Side-chain replacements in an antibody Fv against a staphylococcal SH3 domain-containing protein

The target is an SH3 domain-containing protein from Staphylococcus, and the sequence used may represent a single domain of it. The site spans strands and adjoining loops and presents acidic, polar and hydrophobic side chains. All structures are computed, and changes in binding reflect a model's assessment of each interface, not measurements.

Target sequence: MQVWKEGPFRIKGNEAGKLQPGTTINYDEVMLQDGHVWVGYDSFEGERLYLPVREWNGVAPPNHGVGYL

Starting heavy-chain and light-chain variable domains: VH: QVQLVESGGGVVQPGRSLRLSCAASGFTFSDYIMHWVRQAPGKGLEWVAVIGRSGEWKYYADSVKGRFTISRDNSKNTLYLQMNSLRAEDTAVYYCARRGRKKGGSRNTLDIWGQGTMVTVSS VL: DIQMTQSPSTLSASVGDRVTITCRASQSVNNQLAWYQQKPGKAPKLLIYKASKLQSGVPLRFSGSGSGTEFTLTISSLQPDDFATYYCQQSFSDYTFGQGTKVEIK

Structure prediction before any mutation:
């Protein structure tokens, strides 16, 4: 899963690598950008990262939670 | 002392160009995402643009897209806004602002602002 | 586009009063809501982030509450230094400010 380093933007220069399958994250930020729901979280090393989780369907997920694979 | 200082404002005719600068001091400038926000006289705040830490990505408000370019020079601790094809509705005080990055703190919000520089677009 | 509407537009109050300012979003912004204070001729100053969290160095008389579409900024006991214009700002989808609420001395 591609993660992004500086905001909810799928643009060249904002890539931050990929999460491996089975990885879990604790997110604490939810945003809507370019028709997708994004979450923000802190990596183990303390870097702030962003991940698009689904298309926007009119309902946001909770402001914090445990996610991803 | 964490500080942002804008400069380069002035009076210009419609259709002309102007370049604003924002000098940063008291913090590691290259660690921070930076914004421009403007305020027309007697009006509220309007977000203008944002730039990534290395300057490799940029994002603009629809009202300025294609006319304005945000940039930065991390070796000079300076943020820039190049404003082309200026219009009367671009008349405003222009602020540079720092996006917070404090862990558990003020992320996606603007925690430090400069004093602003005035841009007047008139015949 | 998420529109942010503040009320009231202007508020007259006395030192010591409890002041409440409301911000309404046209759709949910979850908790991605900040409050700024701006005095005449000065830059805005961040007060509250994530709807309810106090920025470092901001007096404890300031508090924020709400989520989704309705938010409040409260000043528990108004001080002379608090006469200013207050702006809410959502960062859920792009960045949109409310039109401002001016707090004036009565």
């Amino acid at each position: 899963m591609q993660v992004w380093k500086e905001g909810p933007f799928r643009i060249k220069g904002n890539e931050a690598g990929k999460l491996q399958p089975g990885t879990t994250i604790n997110y604490d930020e939810v945003m809507l950008q370019d028709g997708h729901v994004w979450v923000g979280y802190d990596s183990f090393e303390g870097e702030r990262l962003y991940l698009p989780v689904r298309e926007w369907n009119g309902v946001a997920p909770p402001n914090h939670g445990v996610g991803y694979l | 002392q964490v500080q942002l200082v804008e400069s380069g404002g002035g009076v210009v005719q419609p259709g002309r160009s102007l370049r604003l600068s924002c000098a940063a001091s008291g913090f590691t400038f290259s660690d921070y995402i930076m914004h421009w926000v403007r305020q027309a006289p007697g009006k509220g705040l309007e977000w203008v643009a944002v730039i990534g830490r290395s300057g490799e990505w940029k994002y603009y408000a629809d009202s300025v897209k294609g006319r304005f370019t945000i940039s930065r020079d991390n070796s000079k601790n300076t943020l820039y806004l190049q404003m082309n094809s200026l219009r009367a509705e671009d008349t405003a005080v222009y602020y540079c602002a720092r996006r917070g990055r404090k862990k558990g703190g003020s992320r996606n919000t603007l925690d430090i602002w400069g004093q602003g520089t005035m841009v007047t677009v008139s015949s | 586009d998420i529109q942010m509407t503040q009320s009231p537009s202007t508020l007259s109050a006395s030192v010591g009063d409890r002041v409440t300012i409301t911000c309404r979003a046209s759709q949910s912004v979850n908790n991605q809501l900040a409050w700024y204070q701006q005095k005449p001729g000065k830059a805005p100053k961040l007060l509250i982030y994530k709807a309810s969290k106090l920025q470092s160095g901001v007096p404890l008389r300031f508090s924020g509450s709400g989520s989704g579409t309705e938010f409040t900024l409260t000043i528990s006991s108004l001080q002379p230094d608090d006469f200013a214009t207050y702006y809410c700002q959502q960062s859920f989808s792009d960045y949109t400010f409310g039109q401002g609420t001016k707090v004036e001395i009565k």

Residues are numbered sequentially along each chain, not by an antibody numbering scheme.

Variant 1. Taken alone, light-chain asparagine 31 to phenylalanine is predicted to bind less tightly than the starting design. Asn31, in CDR-L1, lies against target Asn63. The variant cannot be placed reliably on the target, but a large aromatic ring plausibly suits this polar neighbor poorly. Asn31 stays.

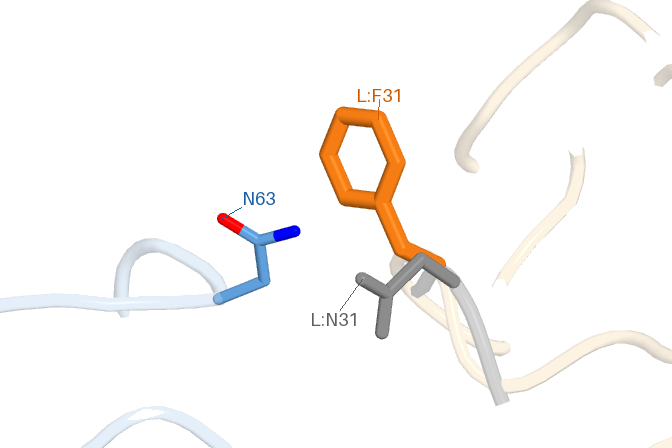
Light-chain asparagine 31 to phenylalanine beside target Asn63, with the old side chain gray, the new one orange and target residues blue. Only one of the repeated predictions is pictured each time, with dashes for its possible hydrogen bonds; the discussion ignores those that don't recur across predictions.

Variant 2. For heavy-chain isoleucine 33 to asparagine, arginine 53 to asparagine and asparagine 108 to phenylalanine, predicted affinity is compromised. Ile33 (CDR-H1) and Arg53 (CDR-H2) both rest on target Glu6, with Arg53 adding a salt bridge and a backbone hydrogen bond. Asn108 (CDR-H3) hydrogen-bonds to target Glu29, which a phenylalanine side chain cannot do. The new binding geometry is uncertain and no single replacement can be blamed; none is kept.

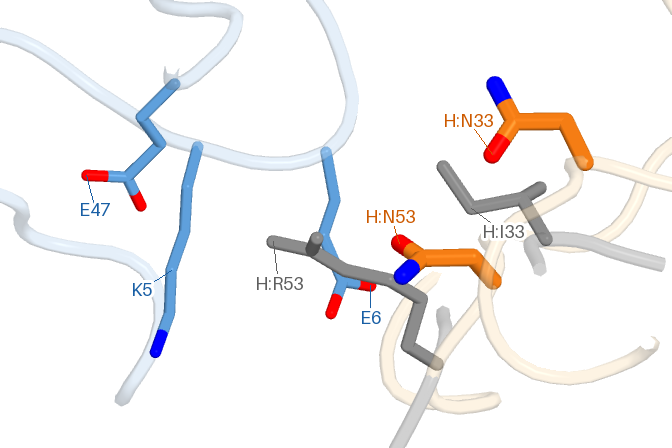
Heavy-chain arginine 53 to asparagine and isoleucine 33 to asparagine, with target Lys5, Glu6 and Glu47.

Variant 3. Applied to the best design so far, light-chain phenylalanine 92 to tyrosine strongly disfavors binding in the model. Phe92, in CDR-L3, nestles among target Val30, Met31, Leu32, Trp56 and Ala60, and forms a backbone-to-backbone hydrogen bond with Leu32. No dependable arrangement emerges for the variant. Tyrosine adds only a hydroxyl, so this hydrophobic patch may lack room or a partner for it. The replacement is dropped.

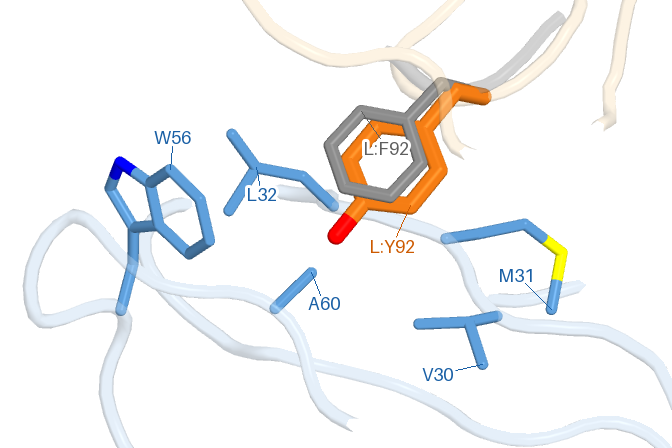
Light-chain phenylalanine 92 to tyrosine, overlaid on the earlier design's pose, with target Val30, Met31, Leu32, Trp56 and Ala60.

Variant 4. Heavy-chain glutamate 56 to histidine, lysine 58 to valine and arginine 107 to glutamate together give a predicted loss in affinity. In CDR-H2, Glu56 lies on target Gly13 and Lys58 grazes target Ile11. In CDR-H3, Arg107 forms a salt bridge with target Asp42, although it also presses against the like-charged target Arg48. Reversing its charge could make Asp42 repulsive, but the variant's placement is unresolved and the effects cannot be separated. All are discarded.

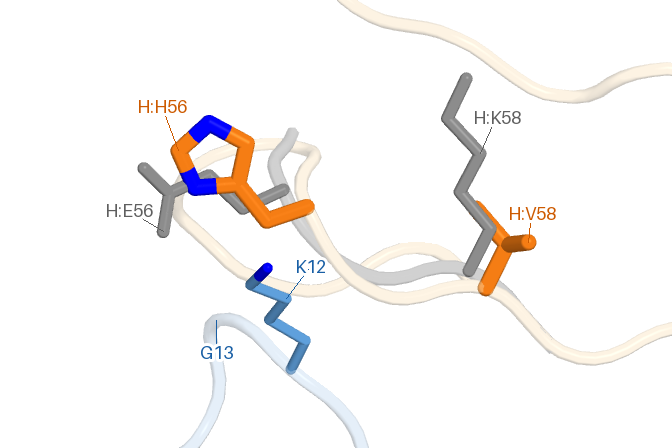
Heavy-chain glutamate 56 to histidine and lysine 58 to valine, overlaid on the earlier design's pose, with target Lys12 and Gly13.

Variant 5. With heavy-chain serine 54 to threonine, heavy-chain tyrosine 59 to leucine and light-chain glutamine 27 to arginine, the Fv is expected to bind about as before. Leu59 loses the tyrosine's hydrogen bond to target Gln33, but keeps its contact with target Phe9 and reaches Ile11, so hydrophobic packing may compensate. Positions 54 and 27 are marginal to the interface with either residue. The starting design is retained.

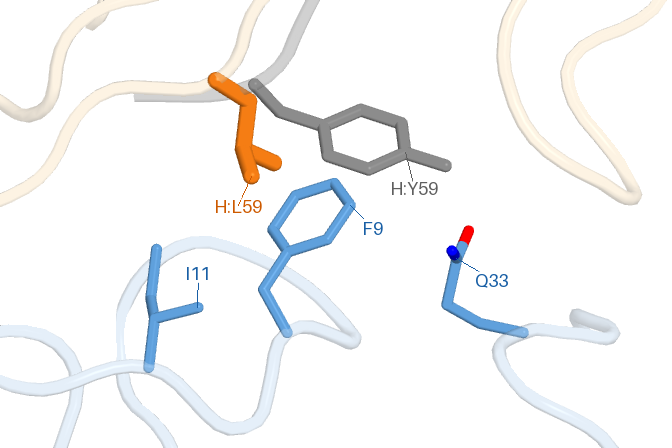
Heavy-chain tyrosine 59 to leucine, with target Phe9, Ile11 and Gln33.

Variant 6. On its own, heavy-chain arginine 99 to isoleucine may well bind as tightly as the best design so far, according to the model. Arg99, in CDR-H3, hydrogen-bonds to the backbone of target Glu6, whereas Ile99 makes no lasting contact. Heavy-chain Glu56 also leaves target Gly13. Neither interaction appears essential here, but without a gain Arg99 stays.

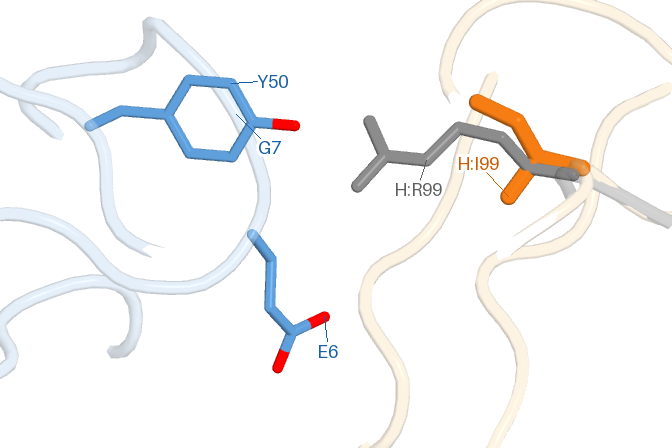
Heavy-chain arginine 99 to isoleucine, with target Glu6, Gly7 and Tyr50.

Variant 7. For light-chain asparagine 30 to glutamine, glutamine 32 to asparagine and phenylalanine 92 to methionine, predicted affinity is improved. Gln30 keeps the hydrogen bond to the target Pro61 backbone and still lies against target Asn63, whose hydrogen bond now comes from light-chain Asn31 instead. Asn32 bonds to the backbone of target Val30, which Gln32 only brushed. Met92 covers less than the ring did, but retains target Val30, Leu32 and the backbone bond. Light-chain Lys50 loses a bond to the target Asp28 backbone but escapes the like charge of target Arg48. The gain belongs to the set, and all three are carried forward.

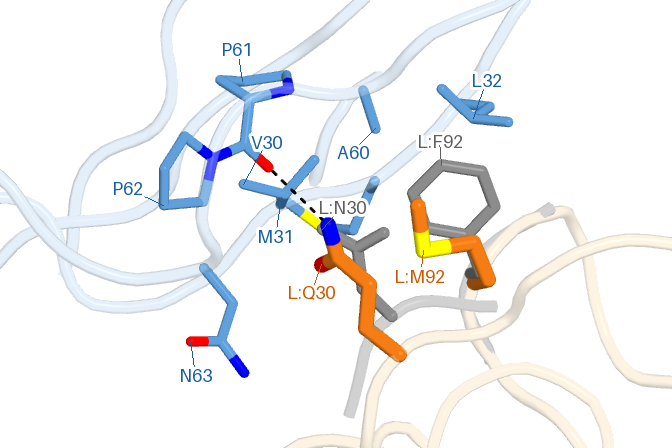
Light-chain phenylalanine 92 to methionine and asparagine 30 to glutamine, with target Val30 to Leu32 and Ala60 to Asn63.

Variant 8. Applied to this design, light-chain asparagine 31 to lysine is computed to be roughly binding-neutral. Lys31 gives up the hydrogen bond to target Asn63 and only skims that residue, while heavy-chain Glu56 loses touch with target Gly13. Set beside variant 1, this suggests that the position tolerates a flexible polar side chain more readily than an aromatic one. Asn31 is retained.

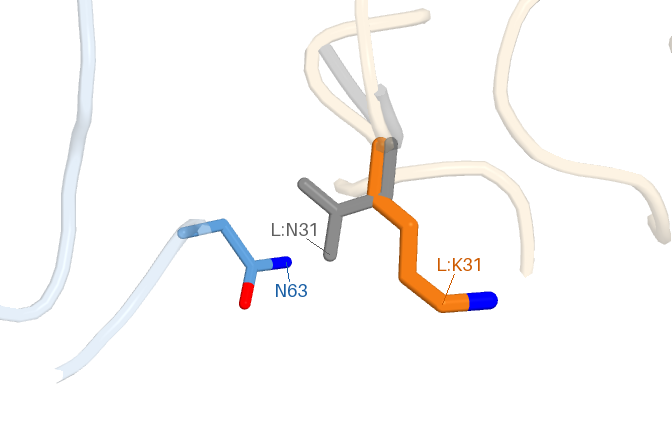
Light-chain asparagine 31 to lysine, with target Asn63.

Variant 9. Light-chain aspartate 94 to threonine gives a predicted gain in affinity. This CDR-L3 residue sits at the rim, where aspartate grazes target Gln33 and threonine grazes both Leu32 and Gln33. Elsewhere, heavy-chain Trp57 gains contact with target Gly13. These small shifts hardly explain the result, though removing a negative charge that faces an acidic target may help. Thr94 is carried forward.

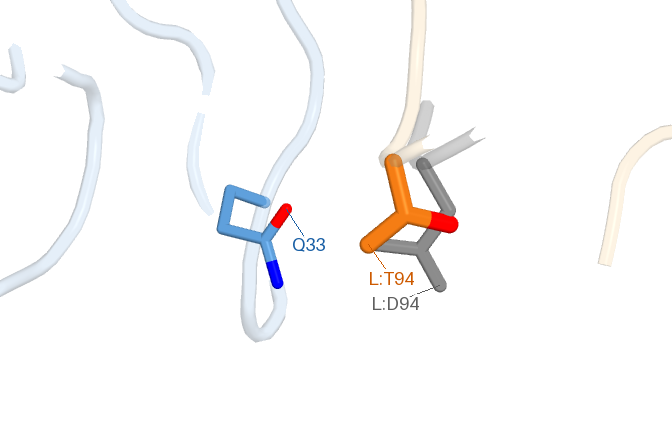
Light-chain aspartate 94 to threonine, with target Gln33.

Variant 10. With heavy-chain isoleucine 33 to valine, the Fv is expected to bind more tightly. Both side chains rest on target Glu6, so the contacts offer no explanation. Valine keeps the branched, nonpolar shape with one carbon fewer and may simply fit more easily. Val33 is kept.

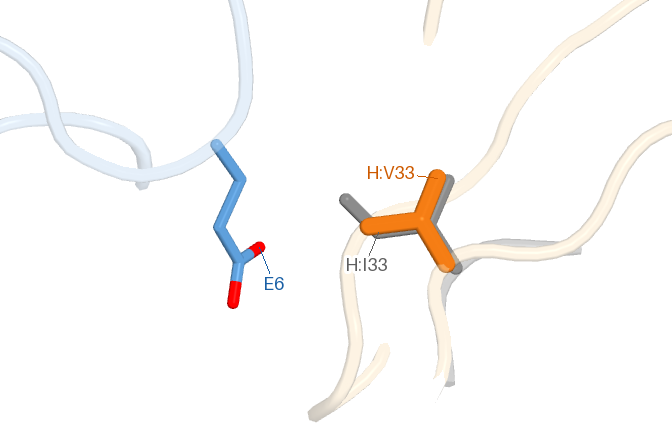
Heavy-chain isoleucine 33 to valine, with target Glu6.

Variant 11. Taken together, heavy-chain glutamate 56 to asparagine, heavy-chain arginine 99 to glutamine and light-chain methionine 92 to phenylalanine are predicted to bind far less tightly than the best design so far. Asn56 still lies on target Gly13, Gln99 loses the bond to the target Glu6 backbone, and Phe92 regains target Met31. Heavy-chain Gly104 gains a backbone bond to target Asp42, but the salt bridge from heavy-chain Arg107 to that residue disappears, as does the bond from light-chain Asn31 to target Asn63. The damage may lie in this wider rearrangement and cannot be assigned to one replacement. None is kept.

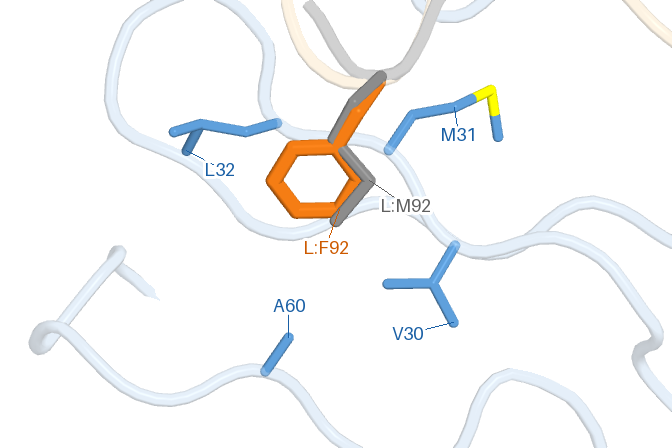
Light-chain methionine 92 to phenylalanine, with target Val30, Met31, Leu32 and Ala60.

Variant 12. For heavy-chain arginine 53 to phenylalanine, tryptophan 57 to tyrosine and asparagine 108 to arginine, predicted affinity is severely compromised. Phe53 keeps the backbone bond and packing with target Glu6 but loses salt bridges to Glu6 and Glu47. Tyr57 covers much the same CDR-H2 footprint as tryptophan, yet loses the hydrogen bonds to target Glu6 and Asn14 and the contact with Gly13. Arg108 gains a salt bridge to target Glu29 and packs against Pro8 and Met31. The lost Trp57 bonds are a plausible but unisolated cause, and the set is discarded.

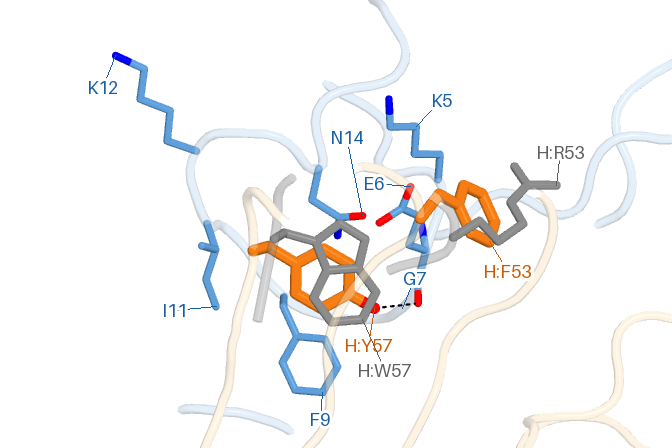
Heavy-chain tryptophan 57 to tyrosine and arginine 53 to phenylalanine, with target residues including Glu6, Phe9, Ile11 and Asn14.

Variant 13. Applied to the best design so far, heavy-chain valine 33 to asparagine disfavors binding in the model. Asn33 exchanges packing against target Glu6 for a hydrogen bond to its backbone. Since valine also outperforms isoleucine, compact nonpolar contact seems worth more here than a bond that requires stripping water from an amide. Val33 stays.

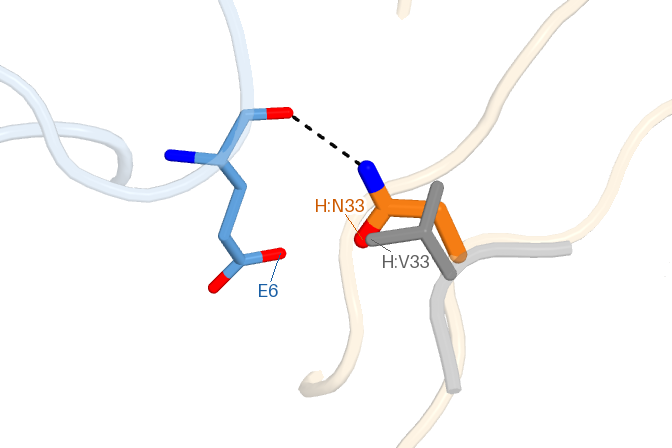
Heavy-chain valine 33 to asparagine, with target Glu6.

Variant 14. Light-chain glutamine 30 to asparagine gives a predicted loss in affinity. Asn30 keeps the bond to the target Pro61 backbone and the packing against target Asn63, and even adds a hydrogen bond to Asn63. The contacts therefore do not account for the loss, although the longer glutamine may reach this loop with less strain. This reversion supports a contribution from Gln30 in variant 7, and Gln30 stays.

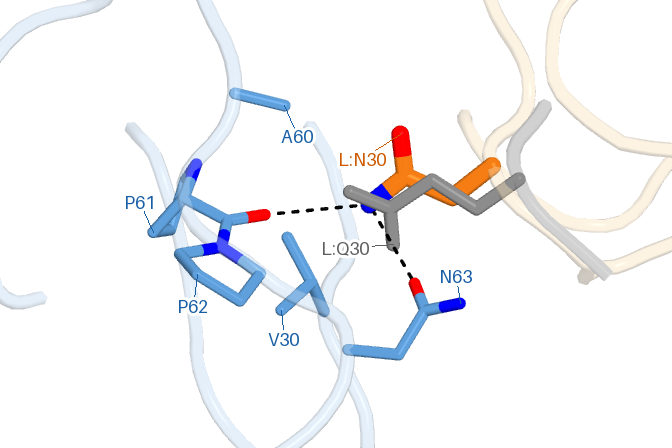
Light-chain glutamine 30 to asparagine, with target Val30 and Ala60 to Asn63.

Variant 15. With heavy-chain arginine 53 to lysine, the Fv is expected to bind more tightly. Lys53 preserves the backbone hydrogen bond and packing with target Glu6, but the salt bridges to target Glu6 and Glu47 are gone, and heavy-chain Glu56 leaves target Gly13. No new contact explains the gain. A slimmer side chain that remains positive may suit this acidic patch without fixed ion pairs. Lys53 is carried forward.

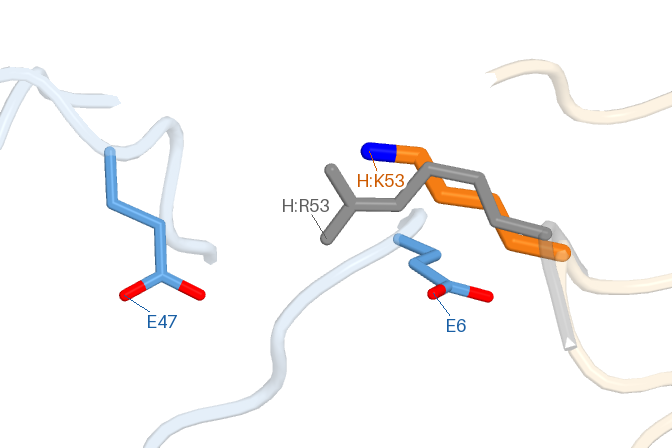
Heavy-chain arginine 53 to lysine, with target Glu6 and Glu47.

Variant 16. In combination, heavy-chain tyrosine 59 to methionine, light-chain glutamine 30 to threonine and light-chain serine 91 to alanine are predicted to bind far less tightly than the best design so far. Met59 keeps target Phe9 and Ile11 but loses hydrogen bonds to Gln33 and Asp34. Thr30 leaves target Pro61 and Asn63 for Val30, and light-chain Asn31 now only packs against Asn63. Position 91 just skims target Met31 either way. Because Leu59 is tolerated in variant 5, the weakened hold on the Pro61 loop is a likely, though unproven, contributor. None is kept.

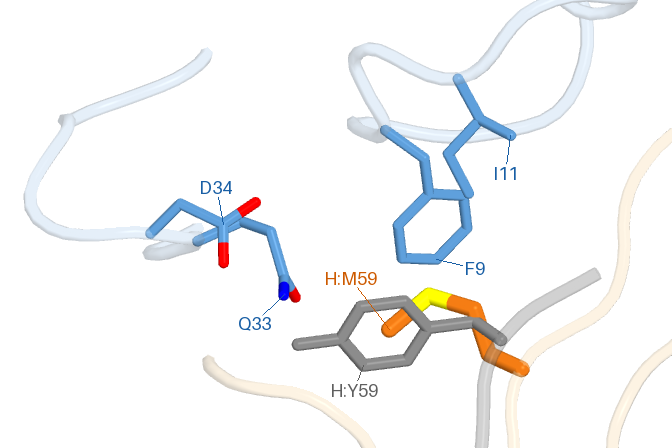
Heavy-chain tyrosine 59 to methionine, with target Phe9, Ile11, Gln33 and Asp34.

Variant 17. For light-chain threonine 94 to methionine, predicted affinity is essentially unaltered. The longer side chain reaches target Phe9 and Gln33, which may be offset by light-chain Ser93 losing its packing against target Leu32. The similar showing of two quite different neutral residues fits the idea that the aspartate's charge is the liability here. Thr94 stays.

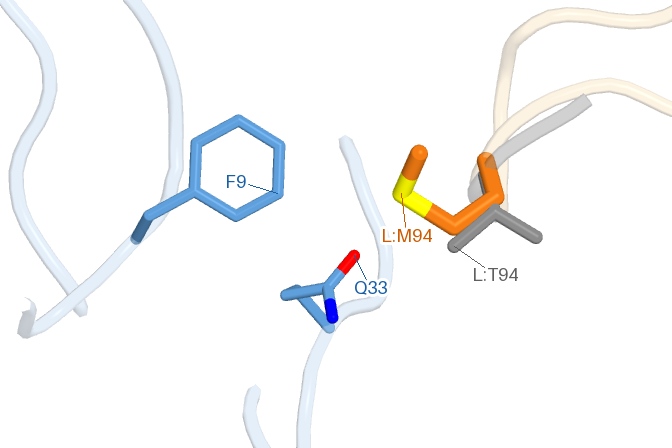
Light-chain threonine 94 to methionine, with target Phe9 and Gln33.

The best design overall is variant 15, which carries heavy-chain Val33 and Lys53 and light-chain Gln30, Asn32, Met92 and Thr94. Its interface is modelled with confidence, and it is predicted to bind far better than the starting design.

Final sequence: VH: QVQLVESGGGVVQPGRSLRLSCAASGFTFSDYVMHWVRQAPGKGLEWVAVIGKSGEWKYYADSVKGRFTISRDNSKNTLYLQMNSLRAEDTAVYYCARRGRKKGGSRNTLDIWGQGTMVTVSS VL: DIQMTQSPSTLSASVGDRVTITCRASQSVQNNLAWYQQKPGKAPKLLIYKASKLQSGVPLRFSGSGSGTEFTLTISSLQPDDFATYYCQQSMSTYTFGQGTKVEIK

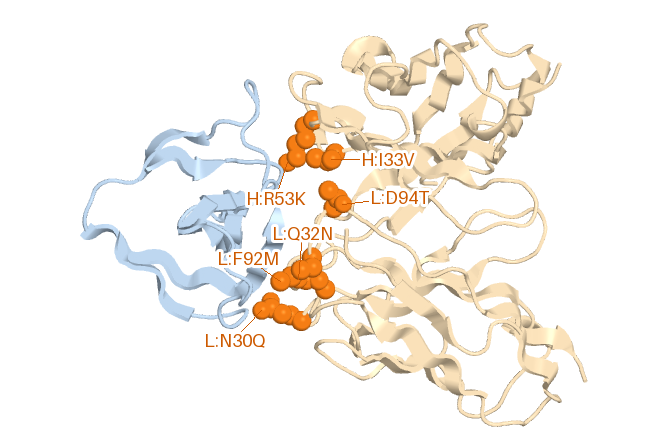
The whole final complex, with the target pale blue, the Fv pale orange and side chains that differ from the start as orange spheres.

On the heavy-chain side, the predictions favor surrounding target Glu6 with a small nonpolar residue at position 33, lysine at 53 and tryptophan at 57, the last also spanning target Phe9, Ile11 and Asn14. Tyr59 adds packing on Phe9 and Ile11 and bonds to target Gln33 and Asp34, while Arg107 and Asn108 engage target Asp42 and Glu29. Positions 57, 59, 107 and 108 are altered only in combinations, so their individual needs are less certain.

On the light-chain side, the predictions favor glutamine at 30 to reach the target Pro61 backbone, a polar residue at 31 beside target Asn63, and an uncharged residue at 94. The favored combination also has asparagine at 32 bonding to the target Val30 backbone and a nonpolar residue at 92 against target Val30 and Leu32. They argue against tyrosine at light-chain 92, phenylalanine at light-chain 31 and asparagine at heavy-chain 33, and against assuming that an extra hydrogen bond or salt bridge makes a better design.